# Point mutations in a minibinder against a lipocalin-like domain-containing protein

The target is a lipocalin-like domain-containing protein from Flavobacteriaceae.

Target sequence: MKMFKTILLLLCISIMPSCSSDDSNNNQGDNNSFFTKIDGEDFDADFASGFVTTFNTTITISGSDGNGKEVTLIFPITATAGSTYTIQSLDFVASYNADENDVSMANSEGSITITSHDTDDKRVSGTFNFVTEPVMVGSSNGYTFTEGSFDVKYTEL

Starting binder sequence: NKEIRKLFLIAMLFFKDVIKKGPAPEEELIEVYDSVVEMAMKKNPTEEEIKEVAEKIEKALEFLEENKVVGPEELADQKEMAKELLRKLKALN

Co-folded model of the target and the binder:
Amino acid sequence: MKMFKTILLLLCISIMPSCSSDDSNNNQGDNNSFFTKIDGEDFDADFASGFVTTFNTTITISGSDGNGKEVTLIFPITATAGSTYTIQSLDFVASYNADENDVSMANSEGSITITSHDTDDKRVSGTFNFVTEPVMVGSSNGYTFTEGSFDVKYTEL
Amino acid sequence: NKEIRKLFLIAMLFFKDVIKKGPAPEEELIEVYDSVVEMAMKKNPTEEEIKEVAEKIEKALEFLEENKVVGPEELADQKEMAKELLRKLKALN
Repeated sequence: MKMFKTILLLLCISIMPSCSSDDSNNNQGDNNSFFTKIDGEDFDADFASGFVTTFNTTITISGSDGNGKEVTLIFPITATAGSTYTIQSLDFVASYNADENDVSMANSEGSITITSHDTDDKRVSGTFNFVTEPVMVGSSNGYTFTEGSFDVKYTEL
Repeated sequence: NKEIRKLFLIAMLFFKDVIKKGPAPEEELIEVYDSVVEMAMKKNPTEEEIKEVAEKIEKALEFLEENKVVGPEELADQKEMAKELLRKLKALN
């Protein structure tokens, strides 16, 4: 998947030449955190961000290492503390890019539980687990996500 | 149906990266992102719903090309993937 790598690189270049004081969607700017084990290996995201859109129906949370690995979680904006969504009920979408050529999504197993959601501060936290299956031609990898947690400030696009 | 969800997920990941590119992305691009997420969360989308979102994807790719939002090589790769995606989606109608 050269397209993800190229897009991510272009975004980094655009931000850096403009004096990099505006890193509003990284872990340093908002004290964001995103952690999971992936097949038992720790993934502690270097960049974590979130957004909601104009139609305001879902929250998208991402955790990335800046080197092509990215975990994406999507769940309803109406989530409150204690809300639990599952992959099987189709109100939780989860995907993983291990690199540009290794994309997978949760299709049967997984859940997310929201531990807090501050709609005034636009901040959401929760825990998750899921199992992914490959979605791209030529990809055969699925991954198991355990001990997942996040605490992320999101922006309105 | 499982294959259709995979295609919408691929589209979702692409448009997610595009709409995060700047602080105020175009409303049409945001609408496409929302539409593909909705389709990925829908148990039994109708052929009409699938066709409508596929057409939104096609229009969004034309917009990205006309406005040079990404470089020509990167856009060509995305167009080729998206053409294949749209062809598969339309073939189910």

All structures and binding outcomes described here come from computation rather than from measurement.

## Valine in place of Ile30

Valine in place of the binder's Ile30 is predicted to be neutral. Both side chains rest against target Thr53 from helix 2, so the extra carbon of isoleucine appears dispensable. The starting sequence remains the working design.

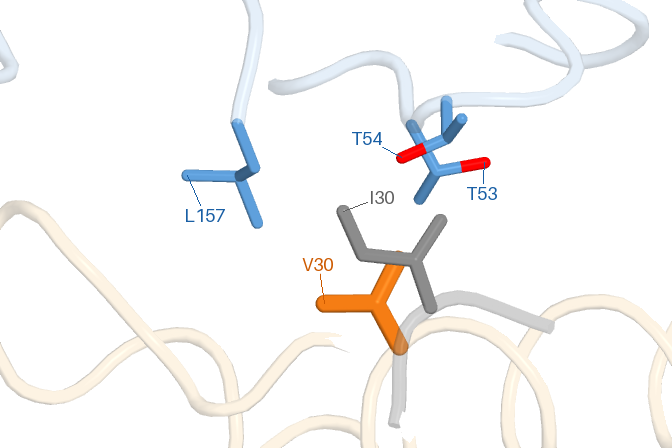
Valine (orange) in place of Ile30 (gray), with target Thr53, Thr54 and Leu157 in blue. Each close-up shows one of several predicted models, with close polar atoms joined by dashes; the text goes by what most predictions agree on, which may be fewer bonds.

## Glutamine in place of Lys2

With glutamine in place of Lys2, predicted affinity is essentially unchanged. This helix 1 position gives up its salt bridge to target Glu133 and its contact with Asn107. The binder shifts and brings its Leu13 onto target Ser95, which may compensate. The mutation is not kept.

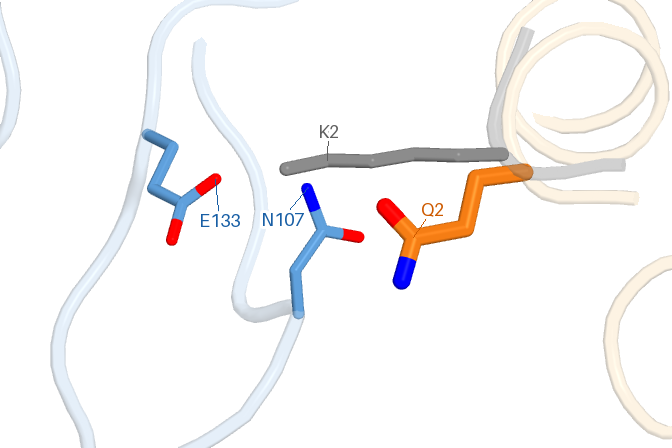
Glutamine in place of Lys2, beside target Asn107 and Glu133.

## Phenylalanine in place of Met41

Phenylalanine in place of Met41 is predicted to be deleterious and is discarded. On helix 2, the ring retains methionine's contacts with target Thr58, Ile74 and Val93 and adds Leu90, Asp91 and Phe92, but binder Arg5 loses its hydrogen bond to target Asn107. A rigid ring may fit this patch less well than a flexible chain, despite touching more of it.

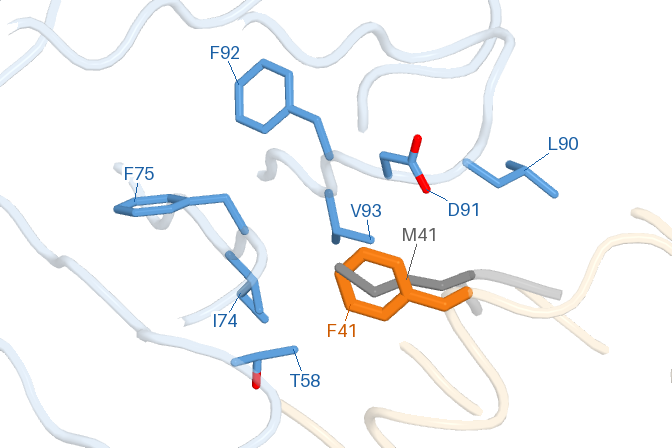
Phenylalanine in place of Met41, among target Thr58, Ile74, Leu90, Asp91, Phe92 and Val93.

## Phenylalanine in place of Asp77

Phenylalanine in place of Asp77 has little effect on predicted affinity. The helix 4 aspartate only grazes target Lys2 and Met3, whereas the ring meets target Met136 in a shifted pose. This hydrophobic pairing brings no evident gain, and aspartate stays.

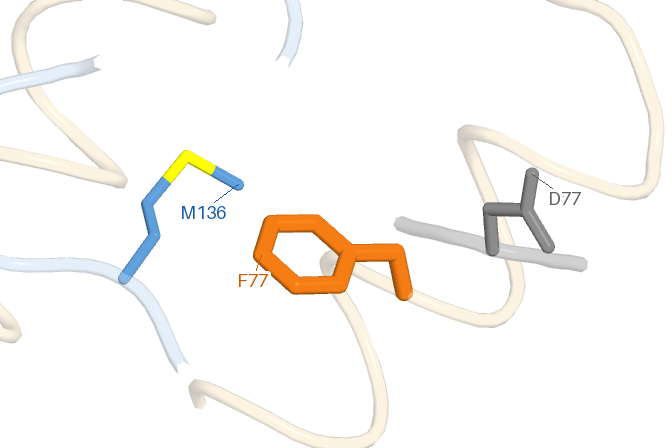
Phenylalanine in place of Asp77 near target Met136, with the previous binder superimposed on the new pose.

## Valine in place of Phe14

The mutant with valine in place of Phe14 is predicted to be neutral and is set aside. A marginal contact from helix 1 to target Phe4 disappears. As the binder moves, its Ile19 and Lys20 leave target Phe51, perhaps offset by new contacts with target Val93 and Ser95.

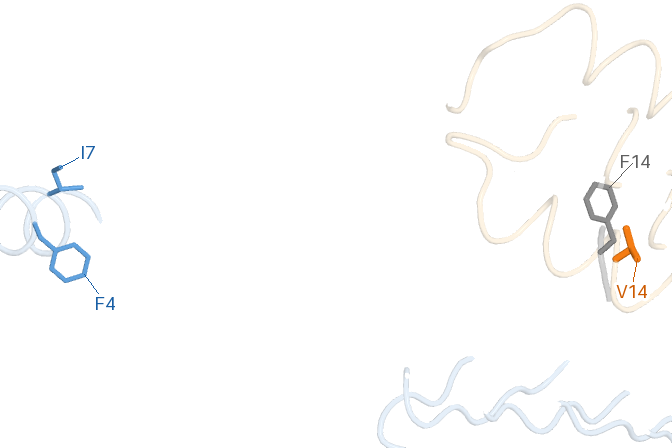
Valine in place of Phe14, with target Phe4 and Ile7.

## Arginine in place of Met41

Predicted affinity holds steady with arginine in place of Met41. Arginine still reaches target Thr58 and Val93, and trades the Ile74 contact for a salt bridge to Asp91. Its tolerance is consistent with a preference for long, flexible side chains here. The working design retains methionine.

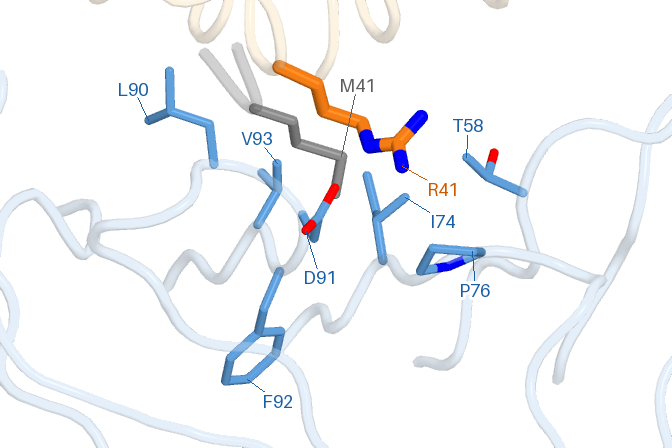
Arginine in place of Met41, among target Thr58, Ile74, Asp91 and Val93.

## Asparagine in place of Asp17

Asparagine in place of Asp17 is predicted to be neutral. The amide removes a helix 1 negative charge near target Glu70 and forms no stable contact of its own, suggesting that the repulsion costs little. The mutation is not adopted.

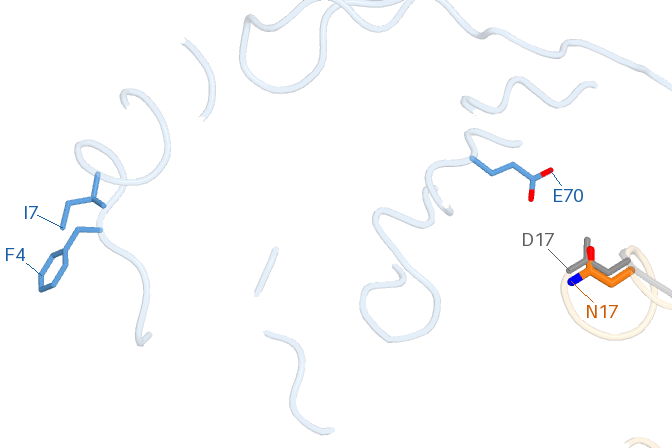
Asparagine in place of Asp17, with target Glu70, Phe4 and Ile7.

## Alanine in place of Tyr33

Predicted affinity decreases sharply with alanine in place of Tyr33. From helix 2, tyrosine lies against target Phe51 and Thr53 and hydrogen-bonds to Thr60. The mutant cannot be placed reliably on the target, which suggests that the tyrosine anchors the interface. It is retained.

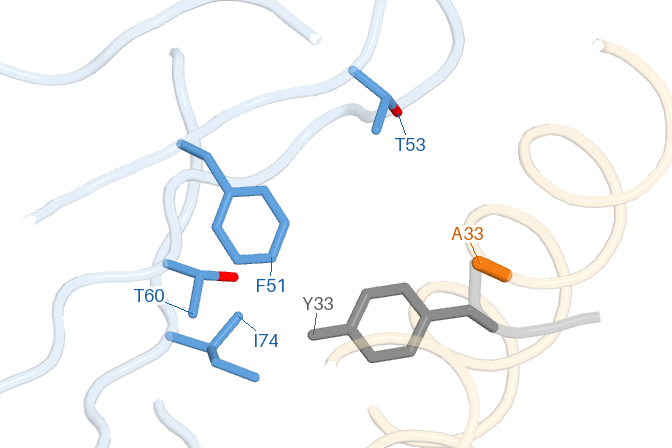
Alanine in place of Tyr33, with target Phe51, Thr53, Thr60 and Ile74.

## Leucine in place of Glu31

Leucine in place of Glu31 leaves predicted affinity about the same. Either residue touches target Phe55 from helix 2, and making that contact more hydrophobic offers no apparent advantage. Glutamate stays.

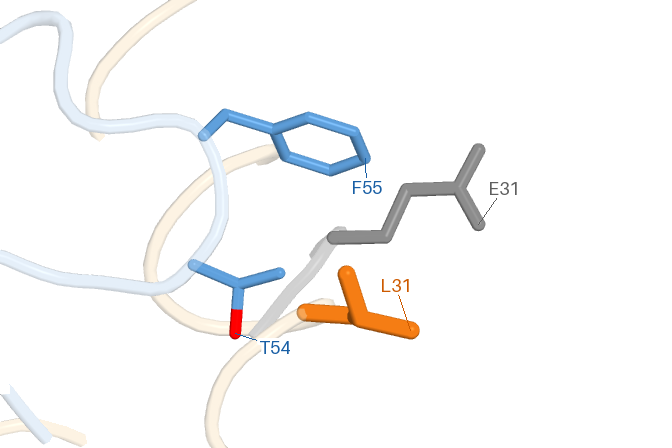
Leucine in place of Glu31, beside target Thr54 and Phe55.

## Valine in place of Lys16

With valine in place of Lys16, predicted affinity decreases. Lysine extends from helix 1 along target Phe51 and Thr72 and forms a salt bridge with Glu70. Valine touches only target Thr60, and binder Val37 separates from target Ile74. The loss of both reach and charge probably matters, and the mutant is rejected.

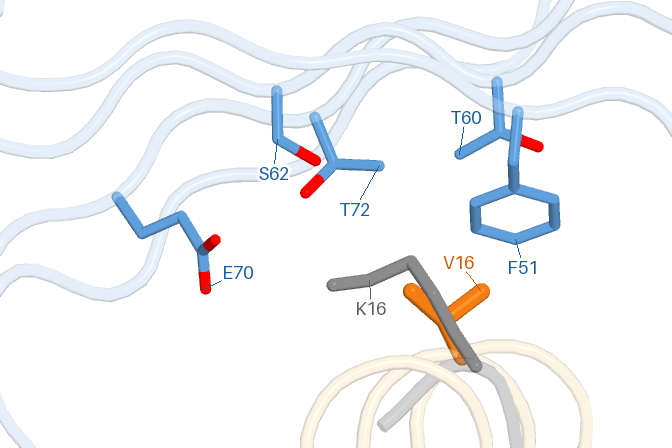
Valine in place of Lys16, with target Phe51, Thr60, Glu70 and Thr72.

## Leucine in place of Gly71

Leucine in place of Gly71 is predicted to be deleterious, so glycine remains. Neither residue steadily contacts the target, but the pose changes and binder Ile19 leaves target Phe51 and Leu157. This loop may need glycine's backbone freedom, although the contacts do not establish a cause.

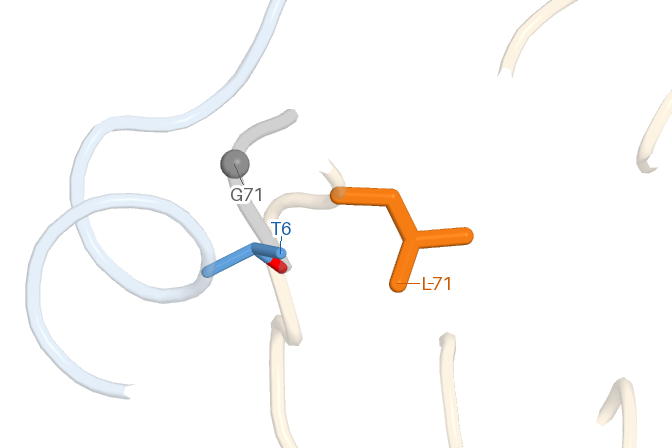
Leucine in place of Gly71 near target Thr6, with the previous binder overlaid on the new pose.

## Alanine in place of Leu85

Predicted affinity increases with alanine in place of Leu85, and this mutant becomes the working design. The helix 4 position has no stable target contact before or after, so the effect is presumably indirect. The binder resettles with Lys2 and Lys6 against target Glu133, and Lys6 gains a salt bridge to it. Binder Ile19 again leaves target Phe51 and Leu157, so that loss alone is unlikely to explain the preceding result.

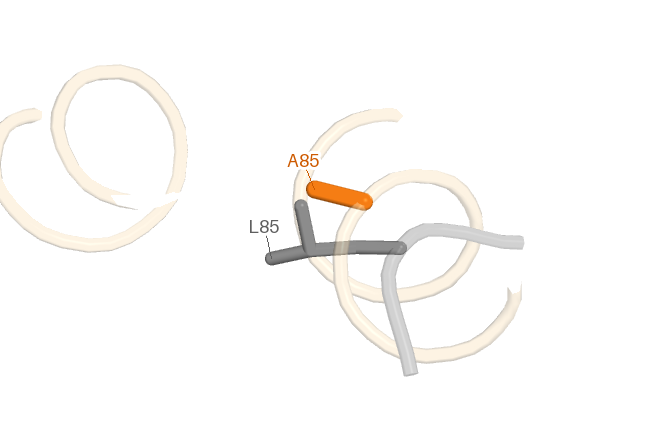
Alanine in place of Leu85, with no target residue near enough to show.

## Histidine in place of Asp17

In the new working design, histidine in place of Asp17 is predicted to be neutral. A hydrogen bond to target Glu70 replaces the like-charge pairing, and binder Lys16 gains hydrogen bonds to target Ser62 and Thr72. As with asparagine, relieving the repulsion yields no clear benefit, and aspartate is kept.

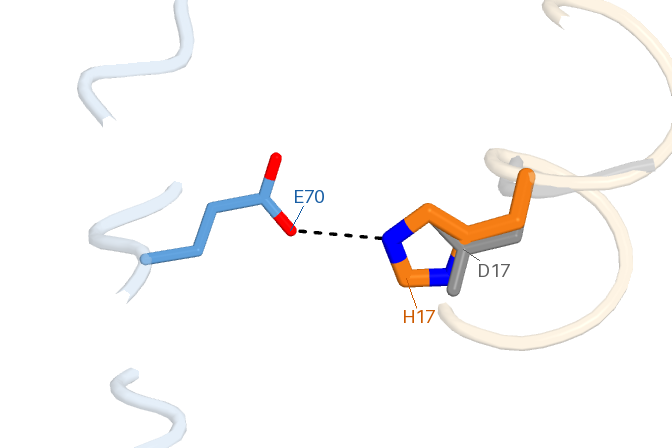
Histidine in place of Asp17, beside target Glu70.

## Aspartate in place of Lys6

Aspartate in place of Lys6 makes little difference to predicted affinity and is not carried forward. The helix 1 lysine touches target Met105 and Val135, pairs with Glu133 and hydrogen-bonds to the Pro134 backbone; aspartate keeps only Val135. New contacts may compensate, including a hydrogen bond from binder Arg5 to the backbone of target Ala106.

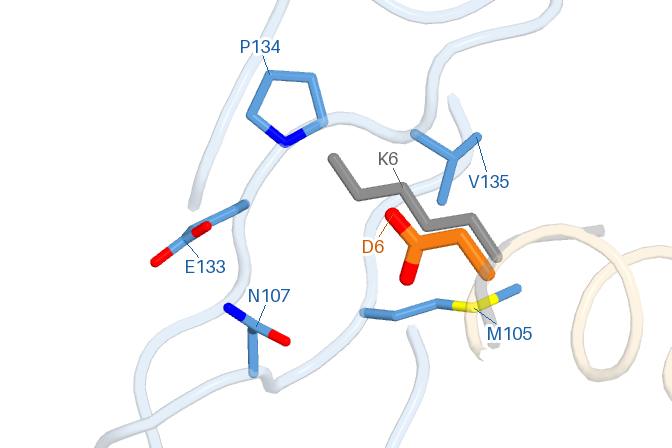
Aspartate in place of Lys6, with target Met105, Glu133, Pro134 and Val135.

## Alanine in place of Lys16

Alanine in place of Lys16 is predicted to be strongly deleterious and is rejected. The methyl group keeps none of lysine's contacts with target Phe51, Thr72 and Glu70, and the shifted binder's Lys2 loses target Asn107 and Glu133. Together with valine, this points to a need for a long, positively charged side chain.

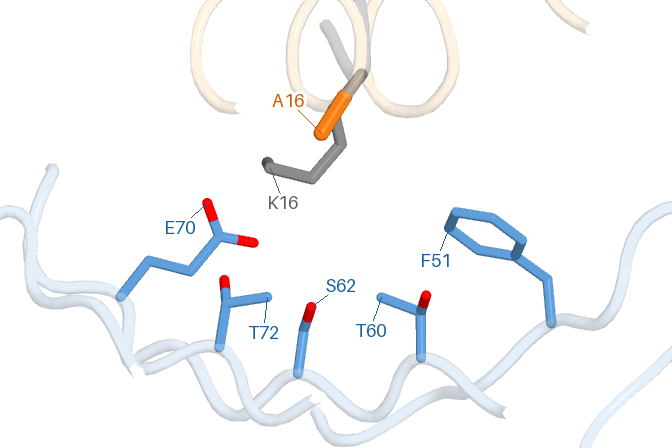
Alanine in place of Lys16, with target Phe51, Glu70 and Thr72.

## Arginine in place of Tyr33

With arginine in place of Tyr33, predicted affinity decreases greatly, and tyrosine stays. Arginine still meets target Phe51, but the hydrogen bond to Thr60 is lost and the binder moves. Since alanine is also poorly tolerated, the position seems to require tyrosine's ring, its hydroxyl or both.

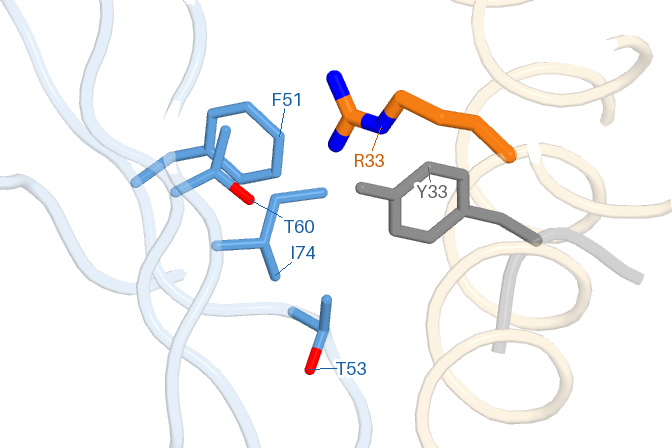
Arginine in place of Tyr33, among target Phe51, Thr53, Thr60 and Ile74.

## Valine in place of Leu9

Valine in place of Leu9 is predicted to be beneficial and enters the working design. The smaller residue keeps target Met105 but releases Ser95, which binder Leu13 takes up. Binder Arg5 and Ile19 regain target Met105 and Phe51, respectively. Reduced bulk may let helix 1 seat more evenly across the target's strands.

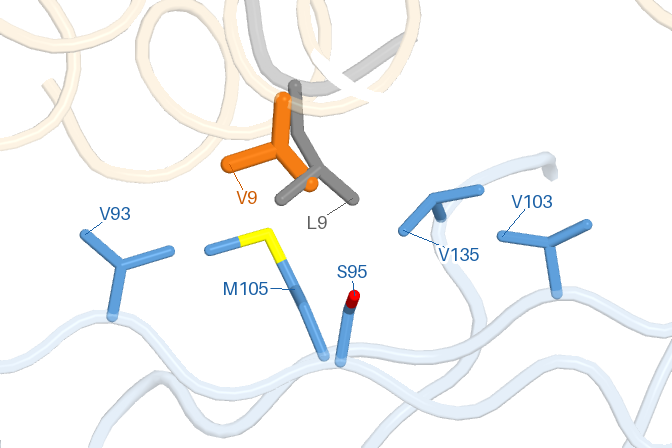
Valine in place of Leu9, with target Val93, Ser95 and Met105.

## The design with valine in place of Leu9 and alanine in place of Leu85

The best design carries these two mutations, and its predicted affinity is far higher than that of the starting binder.

Final binder sequence: NKEIRKLFVIAMLFFKDVIKKGPAPEEELIEVYDSVVEMAMKKNPTEEEIKEVAEKIEKALEFLEENKVVGPEELADQKEMAKEALRKLKALN

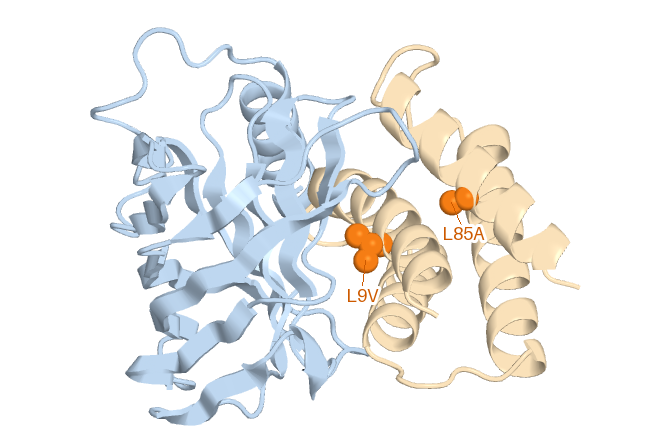
The final complex, with the target pale blue, the binder pale orange, and the side chains of binder Val9 and Ala85 as orange spheres.

The predictions favor a binder that lays helices 1 and 2 across the target's strands, anchored around target Phe51 by two residues. Binder position 33 favors tyrosine, hydrogen-bonded to target Thr60, and position 16 favors lysine, paired with target Glu70. Elsewhere on the binder, the preferences are valine over leucine at position 9, against target Met105; a flexible chain at 41, beside target Thr58 and Val93; and, away from the interface, glycine at 71 and alanine at 85.

The predictions disfavor shortening binder Lys16, placing alanine or arginine at 33, and introducing phenylalanine at 41 or leucine at 71. Binder positions 2, 6, 14, 17, 30, 31 and 77 tolerate the mutations tried, so an added contact or a better charge match does not by itself increase predicted affinity.